# Minibinder substitutions against a bacterial glucose-6-phosphate isomerase

Target sequence: MLGDALSKVSPAIRFLKEIKEVLVEKELSSPAELYYMYRDMHKIKDAERLAKHKLRYDVTVIRPGRLGNEFMKTAGHYHPGDFGELYEVLSGCAWCLLQRRNTGDERIIEDVILIKAKTGDKIVIPPRYGHILINIEKEHLVTSNWVSASFHSQYELYEKAQGAAYYIFEDSLGERFEANPYFKEVSRIRVALPAKEIKKFGLVSGAPMYSLLYKEAGKLDFLNNPLKYDYSDVFVFL

Starting binder: MSIKEILIELIKKLAKAFDSDPDELIKVFEKIKKKHSKSDLEKDRKIISAFVILIIGKQTGIDEKEVEEILKERFGL

Backbone model:
Amino acid sequence: MLGDALSKVSPAIRFLKEIKEVLVEKELSSPAELYYMYRDMHKIKDAERLAKHKLRYDVTVIRPGRLGNEFMKTAGHYHPGDFGELYEVLSGCAWCLLQRRNTGDERIIEDVILIKAKTGDKIVIPPRYGHILINIEKEHLVTSNWVSASFHSQYELYEKAQGAAYYIFEDSLGERFEANPYFKEVSRIRVALPAKEIKKFGLVSGAPMYSLLYKEAGKLDFLNNPLKYDYSDVFVFL
Amino acid sequence: MSIKEILIELIKKLAKAFDSDPDELIKVFEKIKKKHSKSDLEKDRKIISAFVILIIGKQTGIDEKEVEEILKERFGL
């Protein structure tokens, strides 16, 4: 085994039949495969360092195309507690639709943020936000993420709601947003870009983030201790 | 063209682009992907996996020759 060999070279596959609960069009028969998830992908020699810091690095490839009239999208999830996530766009352009539910009533969405990211950008998912990734282009979207190794994603609220706070359709004039009627109240969409630099987390657009594991692993502490940090500066609102 | 031949061609072209501008690596991937995208989902997955290995190998500082060996071993080449 080479000292620099990679741990995960085959993906888990997200099939159409697994995601239909969150689609507007329930009767789709194609495409059969939506996105590919290379979970816990790292250099073999980094396994102990990852375990020590309780971190996981994943790669996700999201196919282009449509799910009926919707753009290709992920199933959507929240994290337990206050755990966040950090994405990097490795290739293509990503739309990330974030939502935060009211603590007393999950059918009230008190904040919705649409993050528009391009290759090189970093998206910090703040505590208590659920999210979906959306591929609005005709090329494959490739992302990586840092996440705490201490939890599993929770899909139940997106499945119960049959989708995110908004559905995003392609129409002749571009994109059309429609509030999901499952929710009693949904706030308007705030549109933002990822901040180009977030020094406290060691993030600079265009700079690869895997190397943070070696040089500045403490900059990823927010993934395991999210309430210690402020997130007001991770996005630039338009 | 067999899947094995496609993967060998992919490995050669992407290895040649490995030290180039990241945009060139992406363009090479998209050309190969478009050429084979209508044929077979299994073939498509293998092309995508080879690209992921190359991108992540580059991002993590794995040397070009070792990335090529990872690809050959992974796909039985």
């Amino acid at each position: 085994m080479l000292g620099d060999a990679l741990s995960k070279v085959s993906p888990a596959i997200r099939f159409l039949k697994e995601i239909k609960e969150v689609l507007v069009e329930k009767e789709l028969s194609s495409p059969a495969e939506l996105y590919y998830m290379y979970r816990d992908m790292h250099k073999i020699k980094d396994a102990e360092r990852l375990a020590k810091h309780k971190l996981r690095y994943d790669v996700t490839v999201i196919r282009p195309g449509r799910l009926g009239n919707e753009f290709m999208k992920t199933a959507g999830h929240y994290h337990p507690g206050d755990f966040g996530e950090l994405y990097e766009v490795l290739s293509g352009c990503a739309w990330c639709l974030l939502q935060r539910r009211n603590t007393g009533d999950e059918r009230i969405i008190e904040d919705v943020i649409l993050i528009k990211a391009k290759t090189g950008d970093k998206i910090v998912i703040p505590p208590r936000y659920g999210h979906i990734l959306i591929n609005i282009e005709k090329e494959h979207l490739v992302t990586s993420n840092w996440v705490s190794a201490s939890f599993h994603s929770q899909y139940e609220l997106y499945e119960k709601a049959q989708g995110a706070a908004y559905y995003i359709f392609e129409d002749s004039l571009g994109e059309r947003f429609e509030a999901n009627p499952y929710f009693k109240e949904v706030s308007r969409i705030r549109v933002a870009l990822p901040a180009k630099e977030i020094k406290k987390f060691g993030l600079v657009s265009g700079a690869p983030m895997y190397s943070l594991l070696y040089k500045e692993a403490g900059k990823l502490d927010f993934l395991n201790n999210p309430l210690k940090y402020d997130y007001s500066d991770v996005f630039v609102f338009l | 063209m067999s899947i094995k031949e496609i993967l060998i061609e992919l490995i050669k072209k992407l290895a040649k682009a490995f030290d180039s501008d990241p945009d060139e690596l992406i363009k090479v991937f998209e050309k190969i992907k478009k050429k084979h995208s209508k044929s077979d989902l299994e073939k498509d997955r293998k092309i995508i996996s080879a690209f992921v290995i190359l991108i992540i190998g580059k991002q993590t500082g794995i040397d070009e020759k070792e990335v090529e060996e990872i690809l050959k071993e992974r796909f039985g080449l």

The site on the isomerase comprised a strand surface (Y36, Y38, V59, V61, L90, V142), nearby loops (E33, M41–K43, R63, E139, H140) and the N-terminal segment. The binder lay against it along helix 3, supported by helices 2 and 4. All structures and binding outcomes here were computed, not measured. Each design was compared with its parent, the best design up to that point. Residues belong to the binder unless marked as the target's.

## Helix 3 and its neighbors

Design 1 was E30S/R45Q/E66Q. E30 had touched target E139, and E66 target L2, while R45 had lain against target I13 and Y36 and formed a salt bridge with target E33. The predicted effect on binding was strongly negative. No reliable pose emerged. Glutamine cannot form that salt bridge, a possible but unisolated cause.

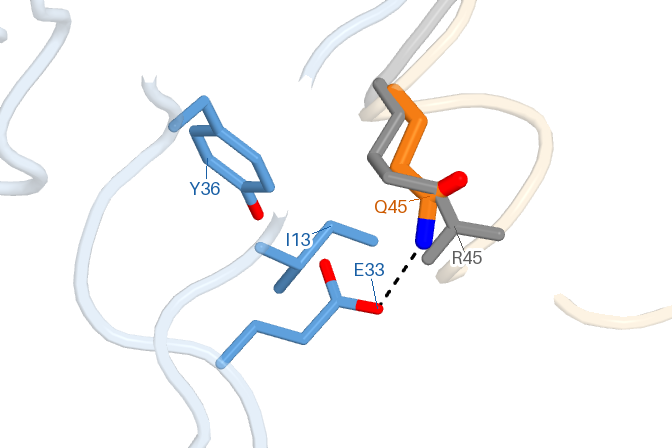
R45Q beside target I13, E33 and Y36, with the old side chain gray, the new one orange and target residues blue. Throughout, dashed lines are the polar contacts of just the one model drawn; the text counts only contacts that most of the models share.

Design 2, R45H/I56T, replaced the same arginine and an isoleucine that had contacted target M41 and V59. As I read the prediction, this was a large loss for binding. The binder could not be placed with confidence. Histidine is short and mostly neutral, and threonine adds polarity at a hydrophobic contact, so either could have been responsible.

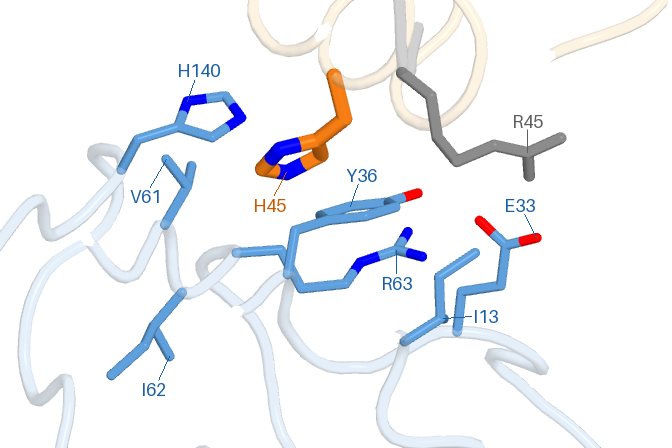
R45H with target I13, E33, Y36 and R63.

Design 3 was T60M, at the end of helix 3. T60 had touched target K43 and Y210, with a backbone hydrogen bond to the former. Due to T60M, the modelled interaction was greatly reinforced, and this became the parent. Methionine kept those contacts and reached target H42 and Y57, suggesting that its long, flexible side chain filled space threonine had left empty.

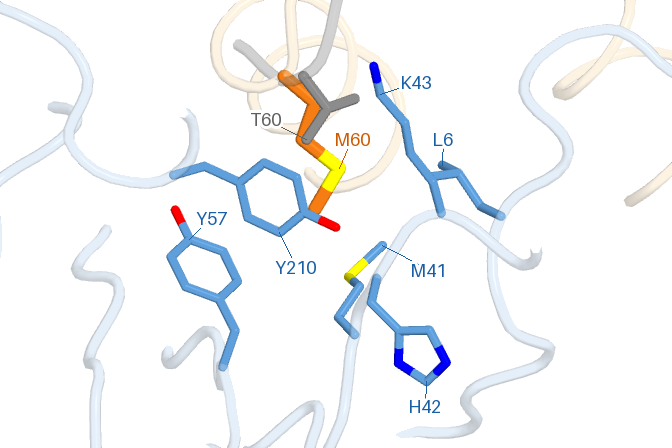
T60M among target H42, K43, Y57 and Y210.

Design 4, R45L/F51V, changed the arginine paired with target E33 and a phenylalanine resting on target V142. The model indicated severely impaired binding. L45 retained target I13 and Y36 but lost the salt bridge, and V51 made no lasting contact. Both charge and bulk may have been missed.

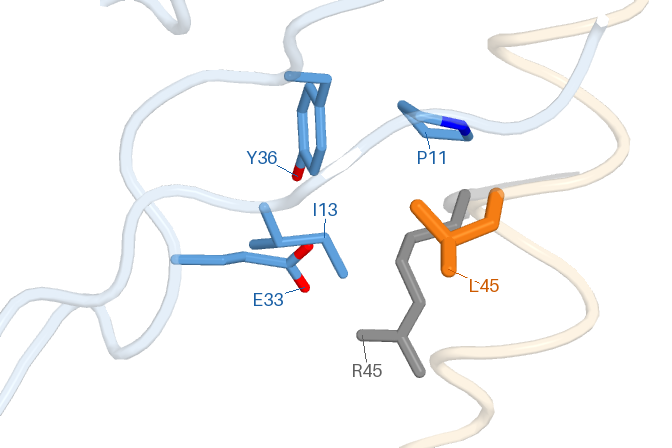
R45L with target I13, E33 and Y36.

## The end of helix 3 and the following loop

Design 5 was Q59H/I62N. Q59 had contacted target L90 and P208, and loop residue I62 target D4, L6 and K43. With these substitutions, affinity was expected to fall sharply. The pose was too uncertain to interpret, though asparagine would plausibly cover target L6 poorly.

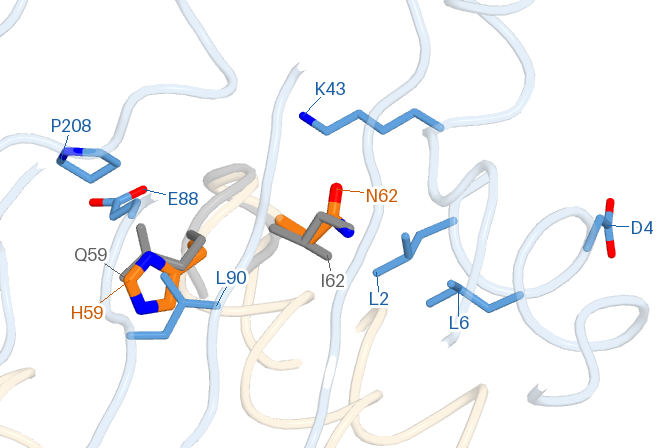
Q59H and I62N near target L6, K43, L90 and P208.

Design 6, Q59N/I62Y, changed the same two residues. Introducing the pair lowered predicted binding. N59 kept only target P208, and Y62 only target K43. The shorter amide may have fallen short of target L90, but the substitutions were not separated.

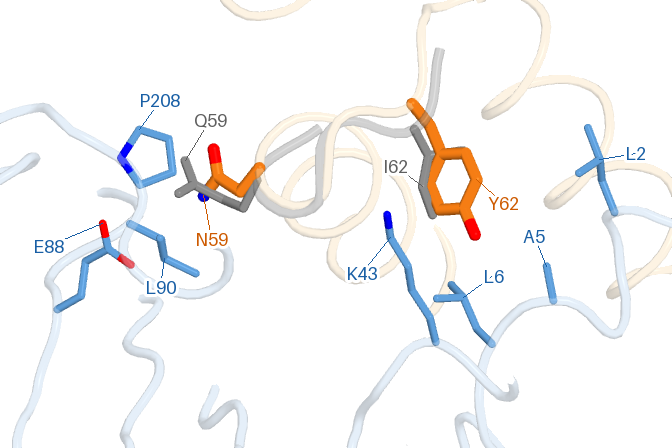
Q59N and I62Y near target L6, K43, L90 and P208.

## Around the target's charged residues

Design 7 was L41F, early in helix 3, where leucine had touched target E33. The predicted effect on binding was neutral, and the parent stayed. The ring also reached target A32 and R63, but extra hydrophobic bulk apparently added little at this polar edge.

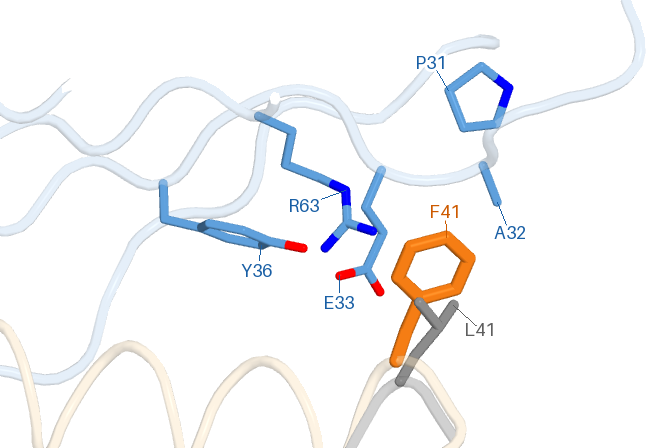
L41F beside target A32, E33 and R63.

Design 8 was K33R in helix 2. The lysine had contacted target H140, close to the like charge of target R63. I read the computed result as a loss for binding. Arginine held no stable contact, and F29 also left target H140. The bulkier guanidinium may have fitted poorly while preserving the repulsion.

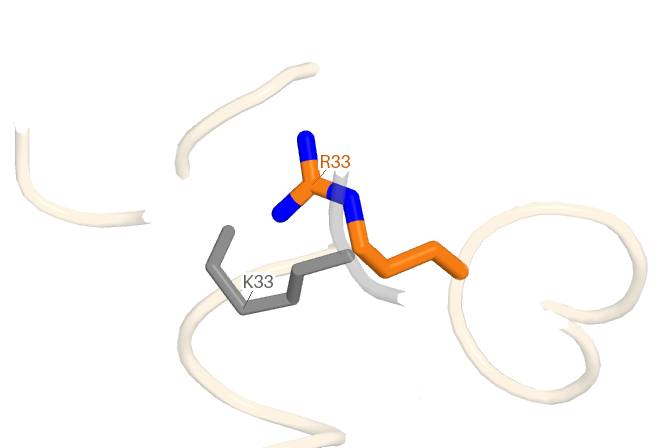
K33R, with the old binder overlaid on the new pose and no target residue near enough to draw.

Design 9, Q59E, put a charge on the residue lying against target L90 and P208. The modelled interaction was undermined as a result. Glutamate kept both contacts and hydrogen-bonded to the backbone of target M209 and Y210, but sat near target E88. Repulsion probably outweighed the new bonds.

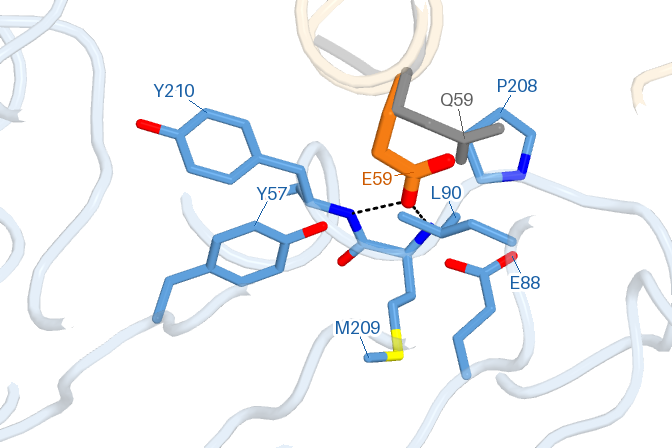
Q59E among target E88, L90, P208, M209 and Y210.

## Helices 2 and 3 across the strand surface

Design 10 was I26L/M60T. I26 had only grazed target S91, E139 and H140, while M60 had contacted target H42, K43, Y57 and Y210. Predicted binding was badly impaired. L26 settled against target S91 and E139, but T60 lost target H42 and Y57. Given design 3, the reversion was the likelier cause.

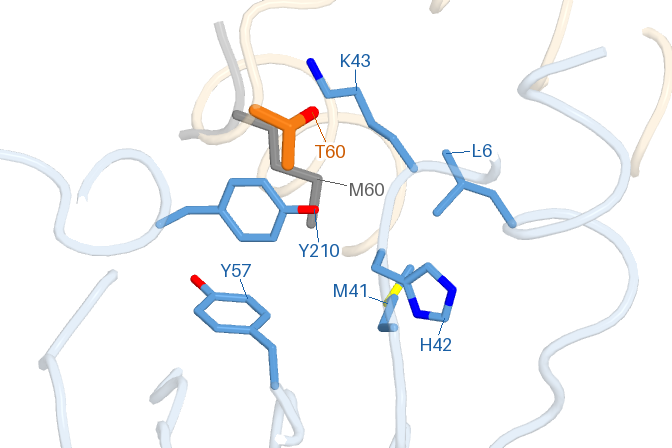
M60T among target H42, K43, Y57 and Y210.

Design 11, F51V/Q59Y, replaced the residues touching target V142 and target L90 and P208, respectively. A binder carrying both was expected to lose much affinity. The pose shifted, and V51 had no consistent partner. Y59 contacted target P208 and Y210 and bonded to the nearby backbone, but left target L90. Reduced cover of the hydrophobic strands may explain the result.

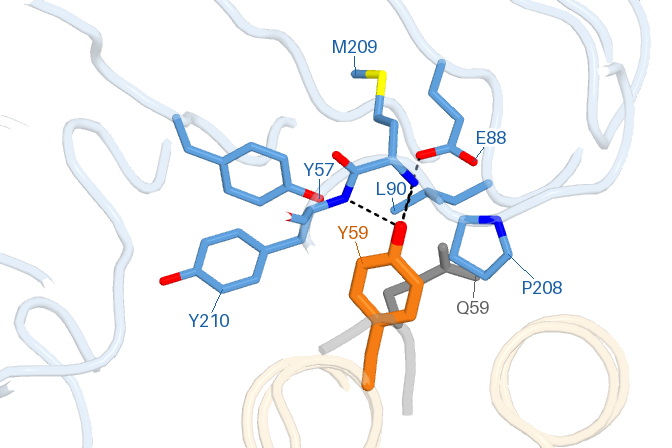
Q59Y near target L90, P208, M209 and Y210.

Design 12 was I26Q/I56V, changing the isoleucine that skimmed target S91, E139 and H140 and the one against target M41 and V59. Introducing both raised predicted binding, giving a new parent. Q26 hydrogen-bonded to target S91 and the backbone of target H140, while V56 kept its predecessor's partners. An amide plausibly suited that polar patch, although neither substitution was tried alone.

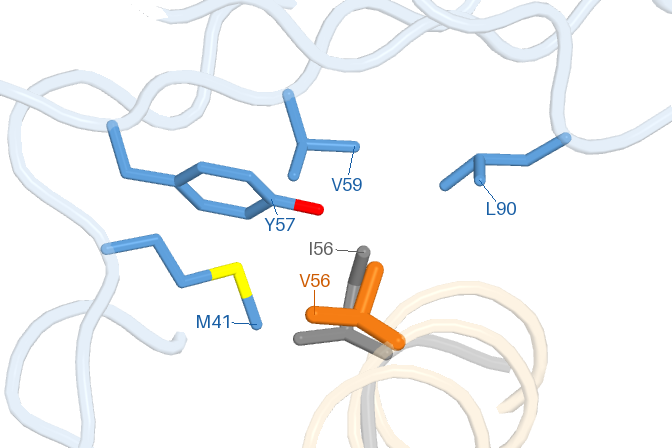
I56V against target M41 and V59.

## The two flanks of the interface

Design 13 was F29H/I62Y. F29, in helix 2, had rested on target H140, and I62 on target L6 and K43. The predicted effect on binding was negative. H29 kept its partner, and Y62 added target L2 and a hydrogen bond to the backbone of target G3. These contacts did not explain the decline.

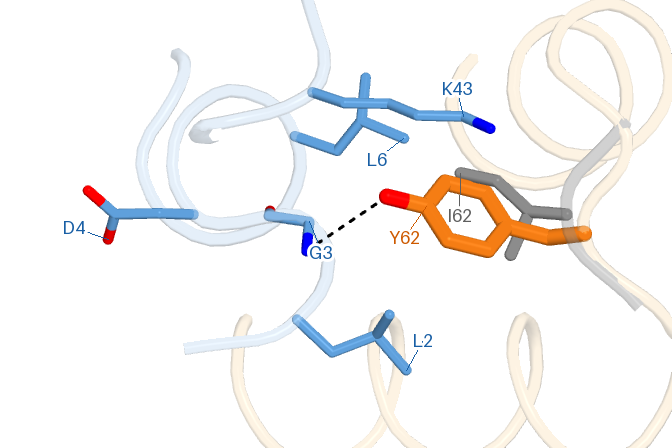
I62Y with target L2, G3, L6 and K43.

Design 14 was M60E/E66L. M60 had been surrounded by target L6, M41–K43, Y57 and Y210, and E66, in helix 4, had touched the similarly charged target D4. To my eye, the prediction showed a large loss for binding. No dependable pose resulted. Burying a carboxylate in methionine's pocket was probably costly, though E66L may have contributed.

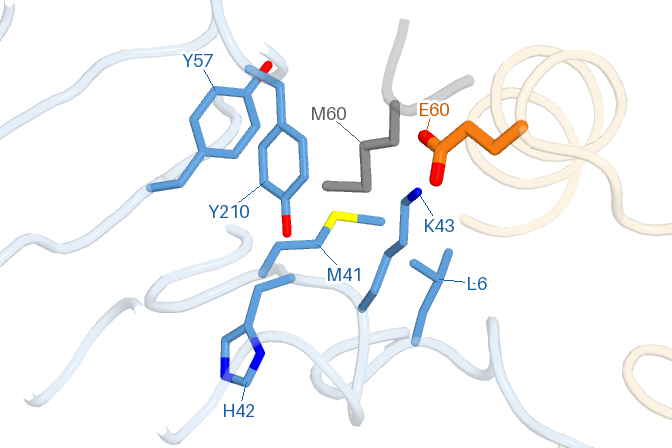
M60E overlaid on the parent's pose, among target L6, M41, Y57 and Y210.

Design 15 was E30Y/K34G/I55L. E30 had touched target E139 and hydrogen-bonded to target H140, K34 had no regular partner, and I55 had contacted target L90. Together, the substitutions greatly undermined the modelled interaction. Y30 preserved the hydrogen bonds and L55 added target V142, though F51 lost it. Glycine may have destabilized helix 2, but the contacts offered no clear cause.

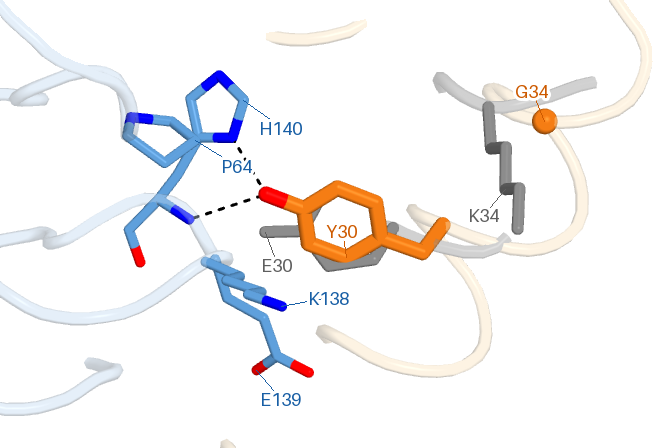
E30Y and K34G near target E139 and H140.

Design 16 was S49T/I55L/I62Y. S49, in helix 3, had hydrogen-bonded to target Y38, while I55 had touched target L90, and I62 target L6 and K43. The model indicated improved binding, and this became the parent. T49 kept the hydrogen bond, L55 added target V142 and Y62 added target L2. Broader hydrophobic contact may have helped, but no single substitution could be credited, and I55L and I62Y had both appeared in poorer designs.

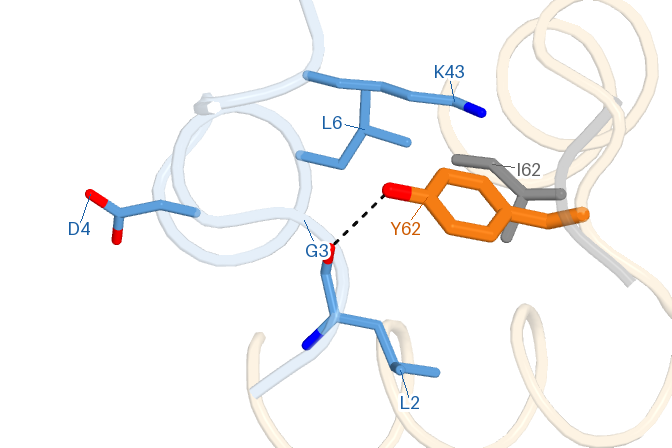
I62Y beside target L2, L6 and K43.

Design 17 was F29H alone, replacing the ring against target H140. With it, affinity was expected to fall. Histidine kept that contact and D23 gained hydrogen bonds, but Q26 lost its bond to target S91, and F51 left target S91 and V142. The smaller, more polar ring may have reseated helix 2, which might also account for design 13.

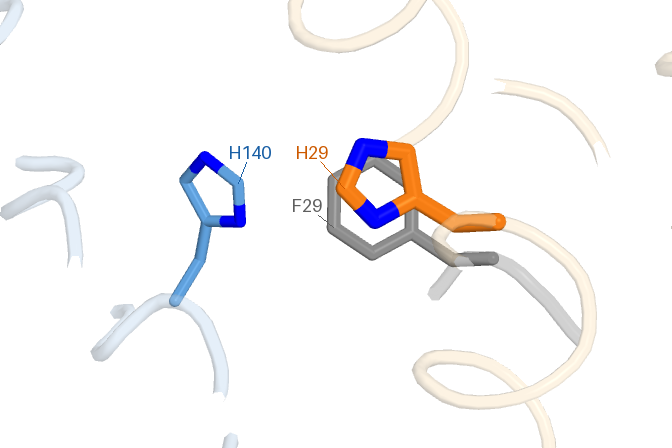
F29H beside target H140.

Design 18 was Q26L/S37D/R74N. Q26 had hydrogen-bonded to target S91 and H140, and loop residue S37 had no regular partner. R74, in helix 4, had lain along target S7 and K8 and hydrogen-bonded to target V9 and S10. Introducing all three sharply lowered predicted binding, so the parent stayed. L26 and D37 held no lasting contacts, and N74 only brushed target V9. Losing polar anchors on both flanks was a likely reason.

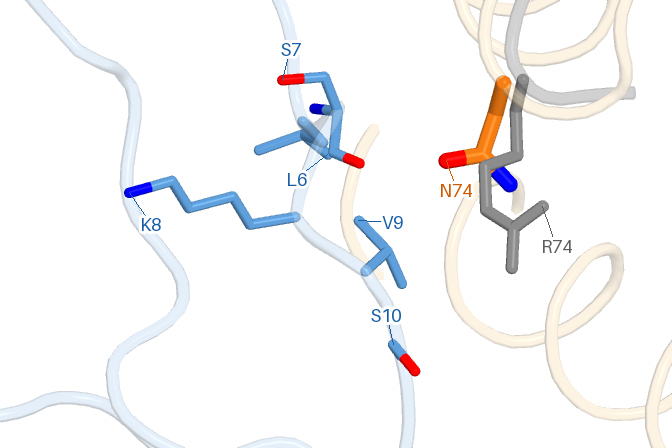
R74N along target S7, K8, V9 and S10.

## The interface as a whole

Design 16 was the best overall, carrying I26Q/S49T/I55L/I56V/T60M/I62Y. Its interface was modelled with confidence, and its predicted binding was far better than the starting binder's.

Final binder: MSIKEILIELIKKLAKAFDSDPDELQKVFEKIKKKHSKSDLEKDRKIITAFVILLVGKQMGYDEKEVEEILKERFGL

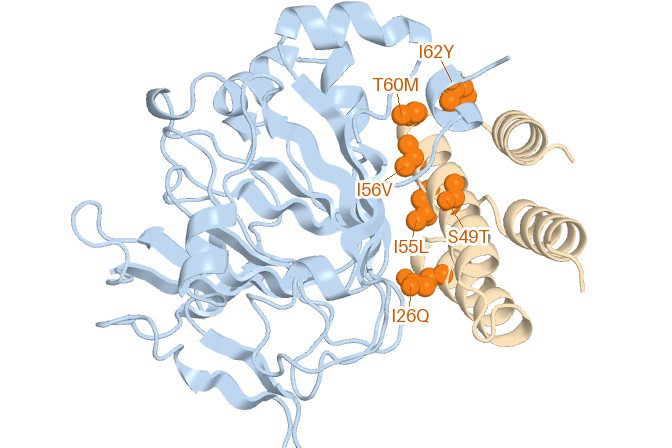
The final complex, with the target pale blue, the binder pale orange and side chains that differ from the start as orange spheres.

The predictions favored a hydrophobic helix 3 face, with I48, F51, V52, L55 and V56 covering the target's strands and a hydroxyl at 49 bonding to target Y38. The clearest preference was for a long, nonpolar methionine at 60, beside target H42, K43 and Y210. Neutral glutamine suited 59, near target E88, while phenylalanine at 29 and lysine at 33 suited target H140. Evidence from combined substitutions also favored R45 opposite target E33, Q26 at target S91 and R74 along the target's N-terminal segment. Tyrosine at 62 helped, if at all, only in context.

The predictions argued against a short or charged residue at 60, an acid at 59, histidine at 29 and arginine at 33. Less directly, they disfavored shrinking F51 or removing the charge at 45. Extra bulk at 41 brought no predicted benefit.